The target was RuvC from Alistipes, a crossover junction endodeoxyribonuclease that cuts four-way DNA junctions. The site was a helical stretch and adjoining loop near the C-terminus of the modelled chain, and the binder was a 63-residue minibinder. All the structures here were computed, and the outcomes are predictions drawn from them, with nothing measured.

Target sequence: MESPGSNSGRLTRSEILALDVATTTGYYSLHGSGAWRFHATRHRRTYLAFYRTLREFVLRHGIRRIVAEDVSFNAHNRDFRKLSELRGIVLLLSEELELLPVEFVNAASLKKFATGDGRADKGRMIAACIDDYRFHPSSHDEADAFLLFHYYVRKYRIR

Starting binder: QDLAALVRLAARSGPSAFDVLRRVLRRAADAGDPDAARYYEVLQRYGDSGPDFMAELRRLRLI

The two are predicted to dock like this:
Amino acid sequence: MESPGSNSGRLTRSEILALDVATTTGYYSLHGSGAWRFHATRHRRTYLAFYRTLREFVLRHGIRRIVAEDVSFNAHNRDFRKLSELRGIVLLLSEELELLPVEFVNAASLKKFATGDGRADKGRMIAACIDDYRFHPSSHDEADAFLLFHYYVRKYRIR
Amino acid sequence: QDLAALVRLAARSGPSAFDVLRRVLRRAADAGDPDAARYYEVLQRYGDSGPDFMAELRRLRLI
Repeated sequence: MESPGSNSGRLTRSEILALDVATTTGYYSLHGSGAWRFHATRHRRTYLAFYRTLREFVLRHGIRRIVAEDVSFNAHNRDFRKLSELRGIVLLLSEELELLPVEFVNAASLKKFATGDGRADKGRMIAACIDDYRFHPSSHDEADAFLLFHYYVRKYRIR
Repeated sequence: QDLAALVRLAARSGPSAFDVLRRVLRRAADAGDPDAARYYEVLQRYGDSGPDFMAELRRLRLI
């Protein structure tokens, strides 16, 4: 993996943000991690709150690559529609800020990476965070974002 | 604090997470963390049931 030019610089771990995109969005980066809750009083404010929160984080911390879990596999009706709309906001923001293309990761691939089992439940994902990384997540969403970060870092040998 | 948050999460997240929680609490108690020691003592009495463990912690006002 080589940088194409002197000004672009090689992508580093500090420039990666992992997202488990949902109304409650799990996030992980070297600058901070947790879950963002977008249960605003009105639907239109939820999208704006999501956009503003993500944009501020990306700009503040110099994020260049967003890694997100692909949720299309299990979405069925209402949940899929909402998640697709939030995913669209991530894509728009990535283009607006000229980030590297968003990397989407299949849920089964993430689970197989984390536990060896593509059908692992949430408890097994949490256990993997603790056993393999000594990371103590505060939520299922943070656990998935943490593992997503390490999936990407391992796959592309990011320093 | 962080330990209480981990307990709340892991105790409700199924057998795999609960088993890991047991190991974490044991190691921390062995290392001298008094909160971990209290949680671990309760866990050993209710070690197969996250709900029962959490109920007992709340009854004792430890969480």

At the start, the binder's first helix laid L6 against target H136, and L9 against target I126 and the run from P137 to H140. Its second helix followed the target's helix, with S16 on R124, A17 on G123, V20 on A127, I130 and D131, and R23 in a salt bridge with D131. Each round changed the best binder so far, the working design.

## Round 1: positions 6, 9 and 13

The changes were L6->F + L9->N + S13->Y, in the first helix. L6 had rested on target H136, L9 had lain between I126 and the loop, and S13 had grazed G123, I126 and H140. The variant was predicted to bind less tightly than the starting design, and it was dropped. It had no reliable pose, so the three changes could not be told apart.

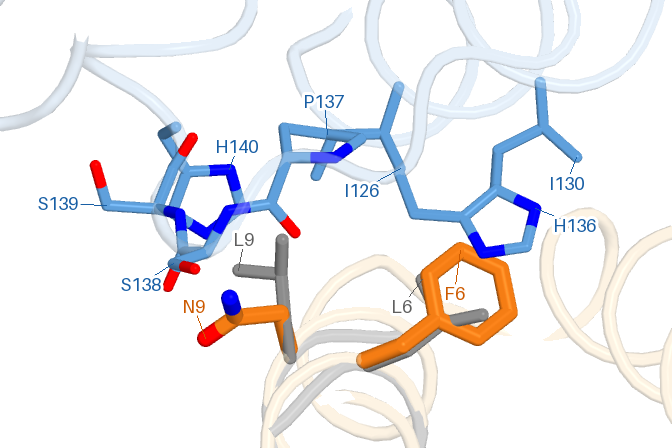
L9->N and L6->F on the earlier pose near target I126, H136 and P137, with old side chains gray, new ones orange and target residues blue. Each close-up shows one of several predicted models, with close polar atoms joined by dashes; the discussion ignores those that don't recur across predictions.

## Round 2: position 13

S13->Y was made alone, replacing the serine that brushed target G123, I126 and H140. Predicted affinity slipped, and the starting design stayed. No pose was convincing, but a tyrosine ring probably needed more room than this edge of the interface offered.

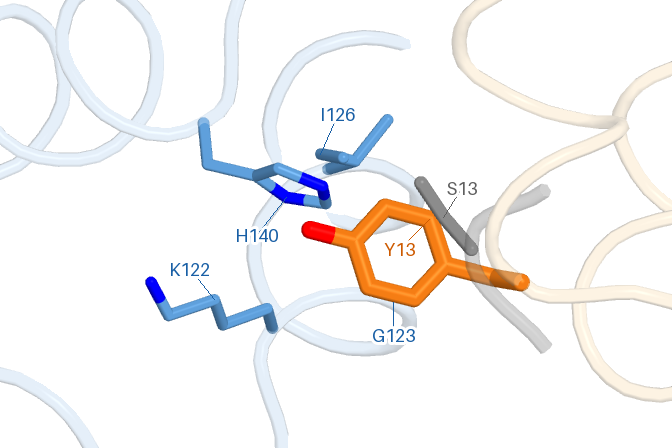
S13->Y on the earlier pose, beside target G123, I126 and H140.

## Round 3: positions 2 and 28

D2->R + A28->M changed one residue in each helix, neither in steady contact with the target. The variant's affinity was estimated to be higher, and it became the working design.

R2 formed a salt bridge with target E142 and a hydrogen bond to the backbone of H136. M28 just reached H136, and binder A5 settled against target S138. Replacing an acid with a long, basic side chain near E142 was a plausible source of the gain, although neither change was tested alone.

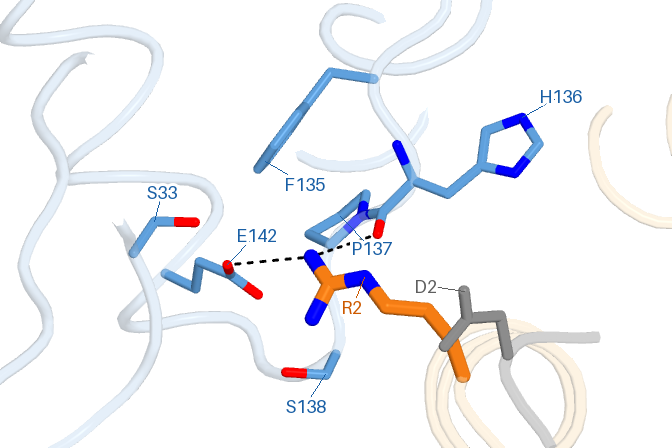
D2->R with target H136, S138 and E142.

## Round 4: positions 20, 24 and 27

V20->N + V24->H + R27->W ran along the second helix. V20 had covered target A127, I130 and D131, V24 had skimmed I130 and H136, and R27 had sat near the like-charged R134. This was predicted to be a much weaker binder and was discarded. No dependable pose emerged. Polar groups against I130, or the added bulk, may have outweighed any relief of charge repulsion.

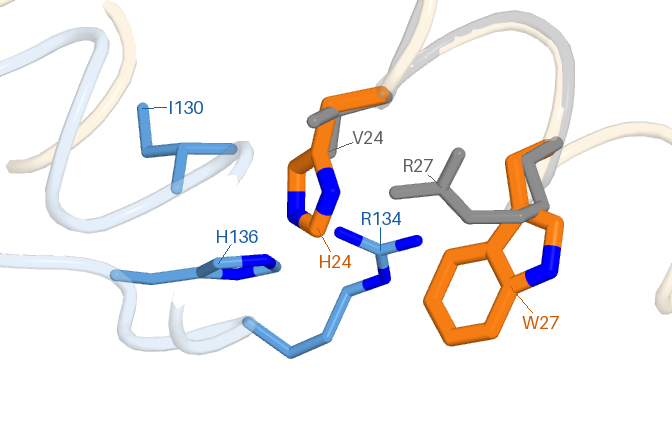
R27->W and V24->H on the earlier pose, by target I130, R134 and H136.

## Round 5: positions 2, 9 and 13

R2->H + L9->Y + S13->N replaced the arginine holding target E142 and H136, the leucine between I126 and the loop, and the serine near G123. In the models, the variant fell far short of the working design, which stayed. Its placement was uncertain. Histidine is shorter than arginine and mostly neutral, so it probably gave up the salt bridge, while tyrosine may have crowded the loop.

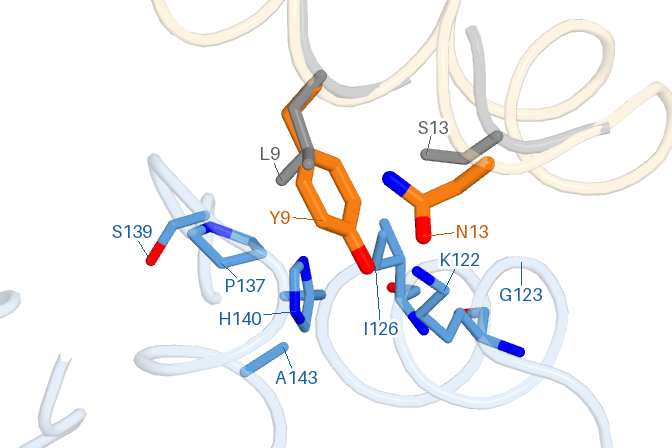
L9->Y and S13->N on the earlier pose, near target G123, I126 and P137.

## Round 6: positions 5, 17 and 27

In A5->G + A17->P + R27->K, the alanines had touched target S138 and G123 respectively, and the arginine had neighboured R134. The variant was expected to bind far less tightly, and it was set aside. It lacked a trustworthy pose. Glycine and proline both tend to destabilize helices, so the damage may have been to the binder's own shape.

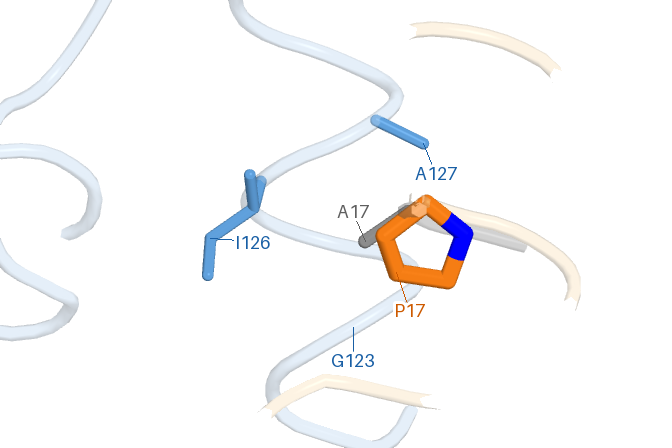
A17->P on the earlier pose, facing target G123, I126 and A127.

## Round 7: positions 12, 20 and 31

Of the residues replaced in R12->S + V20->A + A31->E, only V20 had made steady contact, with target A127, I130 and D131. Predicted affinity climbed sharply, and all three changes entered the working design.

A20 kept A127 and I130 but no longer touched D131, while S12 and E31 made no lasting contacts. Binder A17 gained target I126, and V24 now rested on I130. The smaller side chain may have let the helices sit closer together. The other two changes also made the binder less positive, however, and their share was unknown.

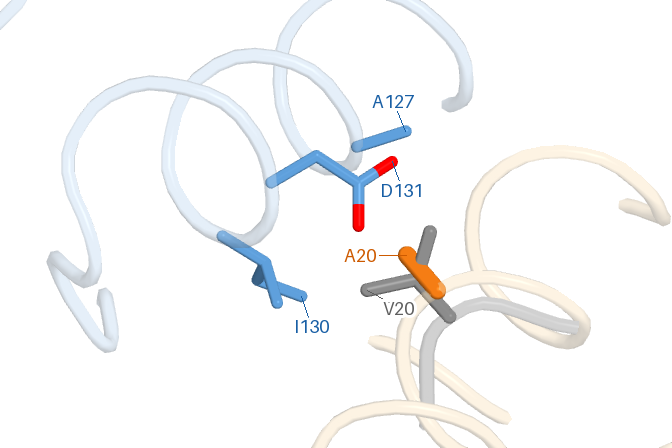
V20->A opposite target A127, I130 and D131.

## Round 8: positions 9 and 17

L9->F + A17->V enlarged two residues that shared target I126, with L9 also against the loop and A17 against G123. The estimated affinity was much lower than the working design's, and neither change was kept. The pose was unreliable. Both replacements were hydrophobic, which suggested that size or shape was the difficulty.

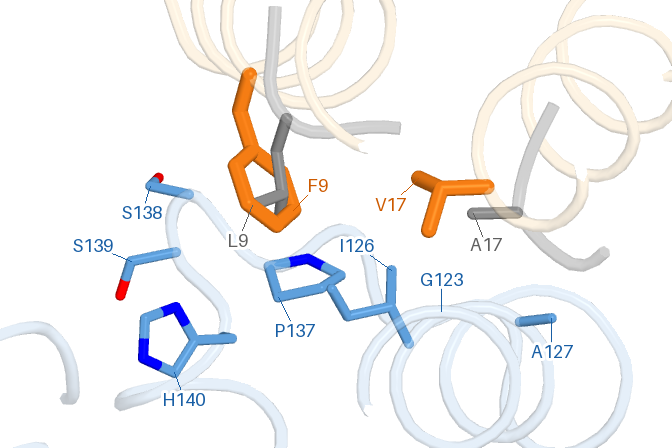
L9->F and A17->V around target G123, I126 and P137.

## Round 9: positions 9 and 17

L9->N + A17->E put polar side chains at the same two positions flanking target I126. The variant was computed to be a far weaker binder and was dropped. The model could not place it with confidence. Burying an amide and a carboxylate against isoleucine would probably cost them their water with little in return.

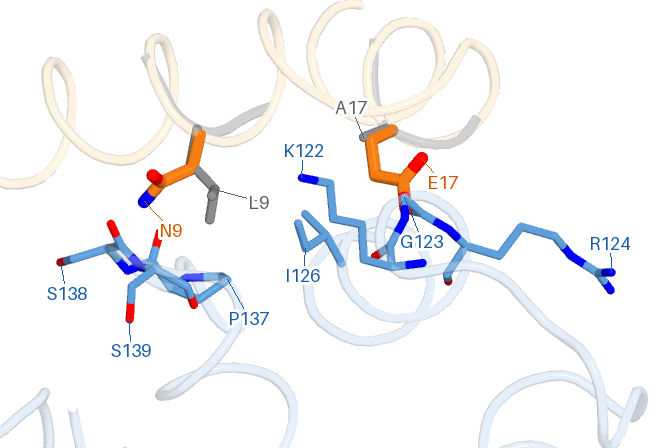
L9->N and A17->E on the earlier pose, near target G123, I126 and P137.

## Round 10: positions 2 and 9

R2->M + L9->R removed the charge paired with target E142 and introduced one where leucine had met I126 and P137. The binder appeared, in prediction, to underperform the working design badly, so neither change stayed. No clear pose was found. Methionine cannot form a salt bridge, and arginine seemed poorly suited to the leucine's nonpolar neighbours.

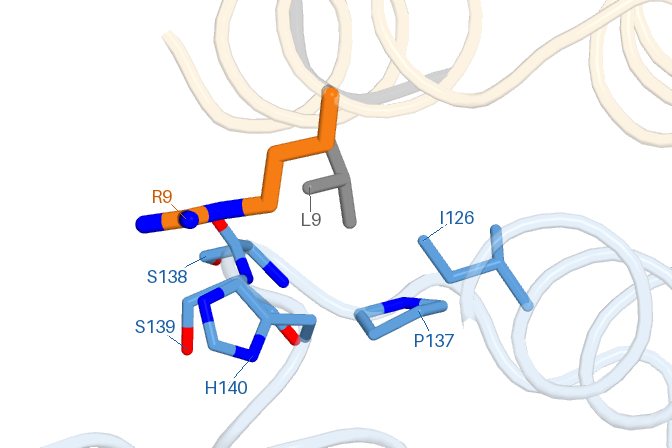
L9->R on the earlier pose, among target I126, P137 and S139.

## Round 11: positions 2 and 13

R2->K + S13->I altered the binder's link to target E142 and H136, and its light touch on G123 and I126. This variant was predicted to bind much less tightly, and it was rejected. Its pose was unresolved. Lysine kept the charge but may have lacked arginine's reach and hydrogen-bonding geometry, or isoleucine may have been too bulky at 13.

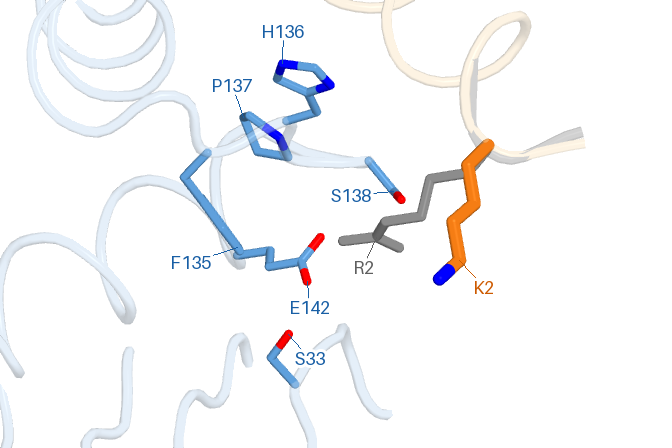
R2->K on the earlier pose, beside target H136 and E142.

## Round 12: position 9

L9->N was tried by itself, replacing the leucine on target I126, P137, S138 and S139. Predicted affinity fell steeply, and the leucine stayed.

N9 still touched S138 and S139 and made a hydrogen bond to the backbone of P137, but it lost I126. The new bond evidently did not make up for the hydrophobic packing that had tied this helix to both the target's helix and its loop.

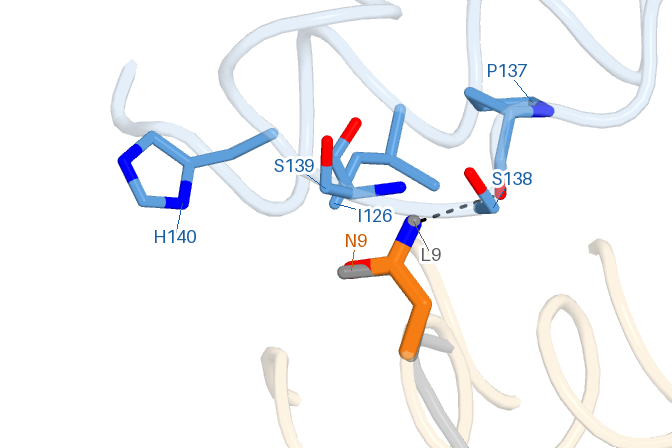
L9->N with target I126, P137, S138 and S139.

## Round 13: position 20

A20->Q lengthened the residue lying on target A127 and I130. Affinity was estimated to be far lower, so alanine was retained.

Q20 kept both contacts and added D131, but its neighbours paid. Binder R23 lost its salt bridge to D131, V24 came off I130, and R27 stopped packing against R134. Glutamine probably wedged the helices apart, consistent with the earlier gain when this position shrank.

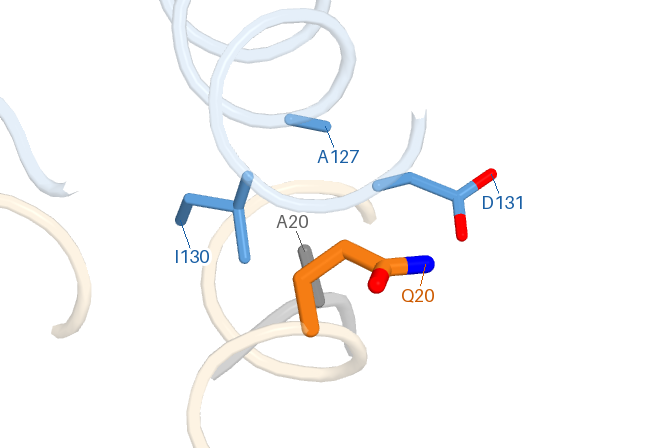
A20->Q against target A127, I130 and D131.

## Round 14: positions 9, 23 and 27

L9->I + R23->L + R27->N replaced the leucine on target I126 and the loop, along with the arginines at D131 and R134. The result was predicted to be a much weaker binder and was not kept.

The modelled binder moved to another surface. I9 met target G88, L91 and L92, L23 met target L48 and Y51, and N27 hydrogen-bonded to target Y51 and E96. Trading a salt bridge for exposed leucine may have helped dislodge it from the original site.

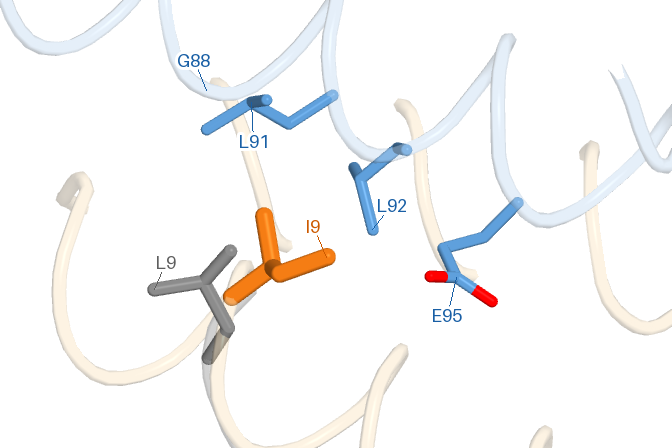
L9->I with the old binder laid onto the new pose, near target G88, L91 and L92.

## Round 15: positions 2, 9 and 16

R2->A + L9->S + S16->G shortened three side chains, which had engaged target E142 and H136, I126 and the loop, and R124, respectively. The modelled binder trailed the working design by a wide margin and was discarded. It had no settled pose, probably because so much contact surface went at once.

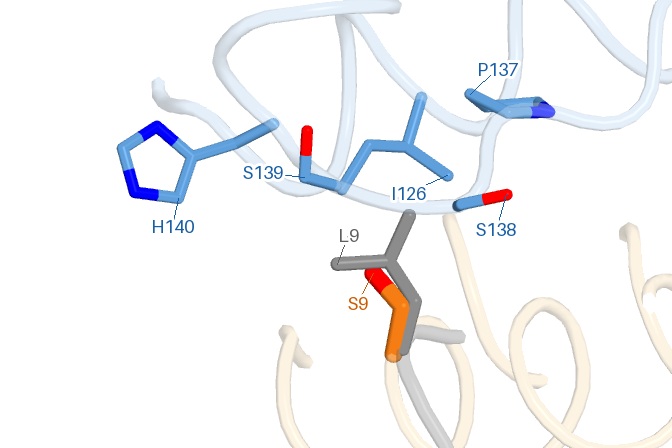
L9->S on the earlier pose, by target I126, P137 and S138.

## Round 16: positions 9, 17 and 27

L9->V + A17->N + R27->Y changed the two residues flanking target I126 and the arginine lying along R134. The variant was expected to bind far less tightly than the working design, which stood. No pose could be trusted. Valine may have been too short to span the leucine's contacts, and asparagine too large and polar opposite G123.

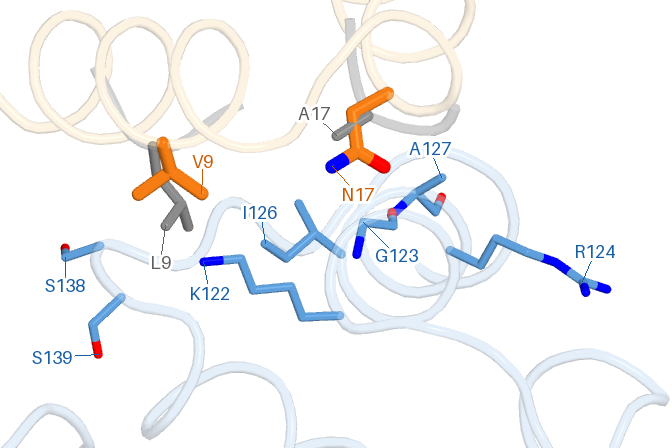
L9->V and A17->N on the earlier pose, near target G123, I126 and S139.

## Round 17: positions 2, 9 and 20

R2->F + L9->I + A20->S involved the contacts with target E142 and H136, with I126 and the loop, and with A127 and I130. Computed affinity dropped heavily, and nothing was carried forward. Without a firm pose the cause stayed open, though phenylalanine could not pair with E142, and isoleucine branches closer to the backbone than leucine.

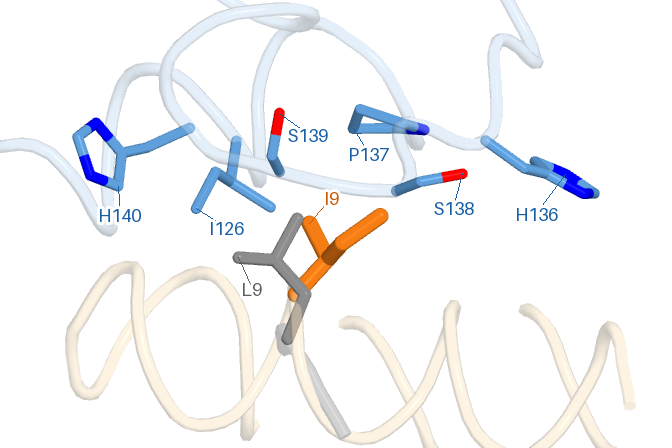
L9->I on the earlier pose, beside target I126, P137 and S138.

## Round 18: positions 9, 10 and 13

L9->M + A10->W + S13->I replaced the leucine on target I126 and the loop, an alanine grazing I130, and the serine near G123. The estimated affinity was far below the working design's, and the changes were dropped. The pose was doubtful. Bulk at 10 and 13 could have caused this, so it said little about methionine itself.

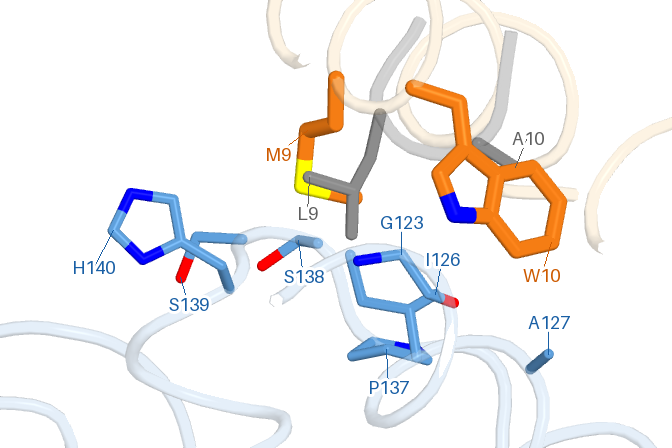
L9->M and A10->W near target I126, A127 and P137.

## Round 19: position 24

V24->A trimmed the second-helix residue that rested on target I130 and H136. This was predicted to be a stronger binder, and it became the working design.

A24 only brushed those two residues, but binder M28 now packed properly against H136. Removing two methyl groups probably let this end of the helix settle toward the loop.

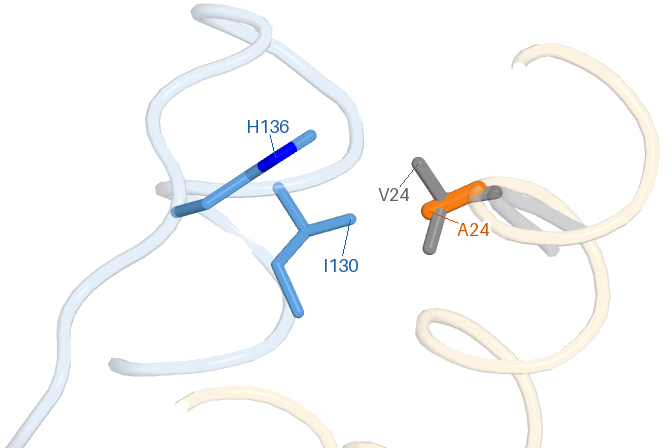
V24->A beside target I130 and H136.

## What the target wanted

The best design carried D2->R + R12->S + V20->A + V24->A + A28->M + A31->E. It was predicted to bind far better than the start, with a confidently modelled interface.

Final binder: QRLAALVRLAASSGPSAFDALRRALRRMADEGDPDAARYYEVLQRYGDSGPDFMAELRRLRLI

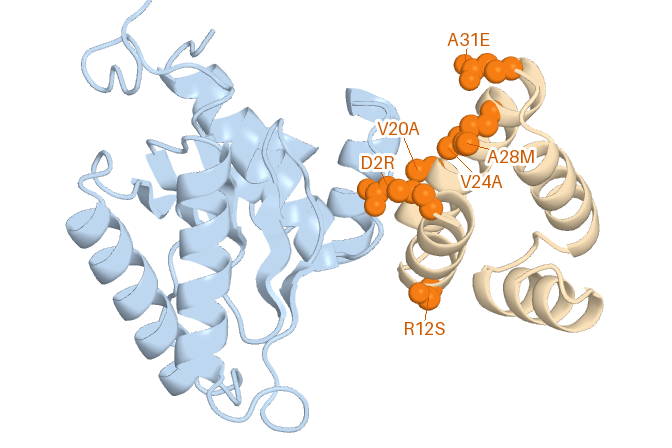
The whole final complex, with the target pale blue, the binder pale orange and side chains that differ from the start as orange spheres.

The predictions favored a hydrophobic centre, with binder L9 between target I126 and the P137 to S139 loop, L6 on I130 and H136, and M28 on H136. Every variant that replaced L9 fared worse, though only asparagine was tested alone.

Around that centre they favored small side chains: alanine at binder positions 17, 20 and 24 along the target's helix, A5 against S138, and serine at 13 and 16. The evidence was most direct at 13, 20 and 24, where single changes were made.

At the edges they favored arginines, with binder R2 reaching target E142 and the H136 backbone, and R23 pairing with D131. Binder R27 lay along target R134 despite their shared charge, and in the final model it hydrogen-bonded to the backbone of I130.

The predictions argued against polar groups at 9, bulk at 13 or 20 and, less directly, against losing the arginines or putting glycine or proline in the helices.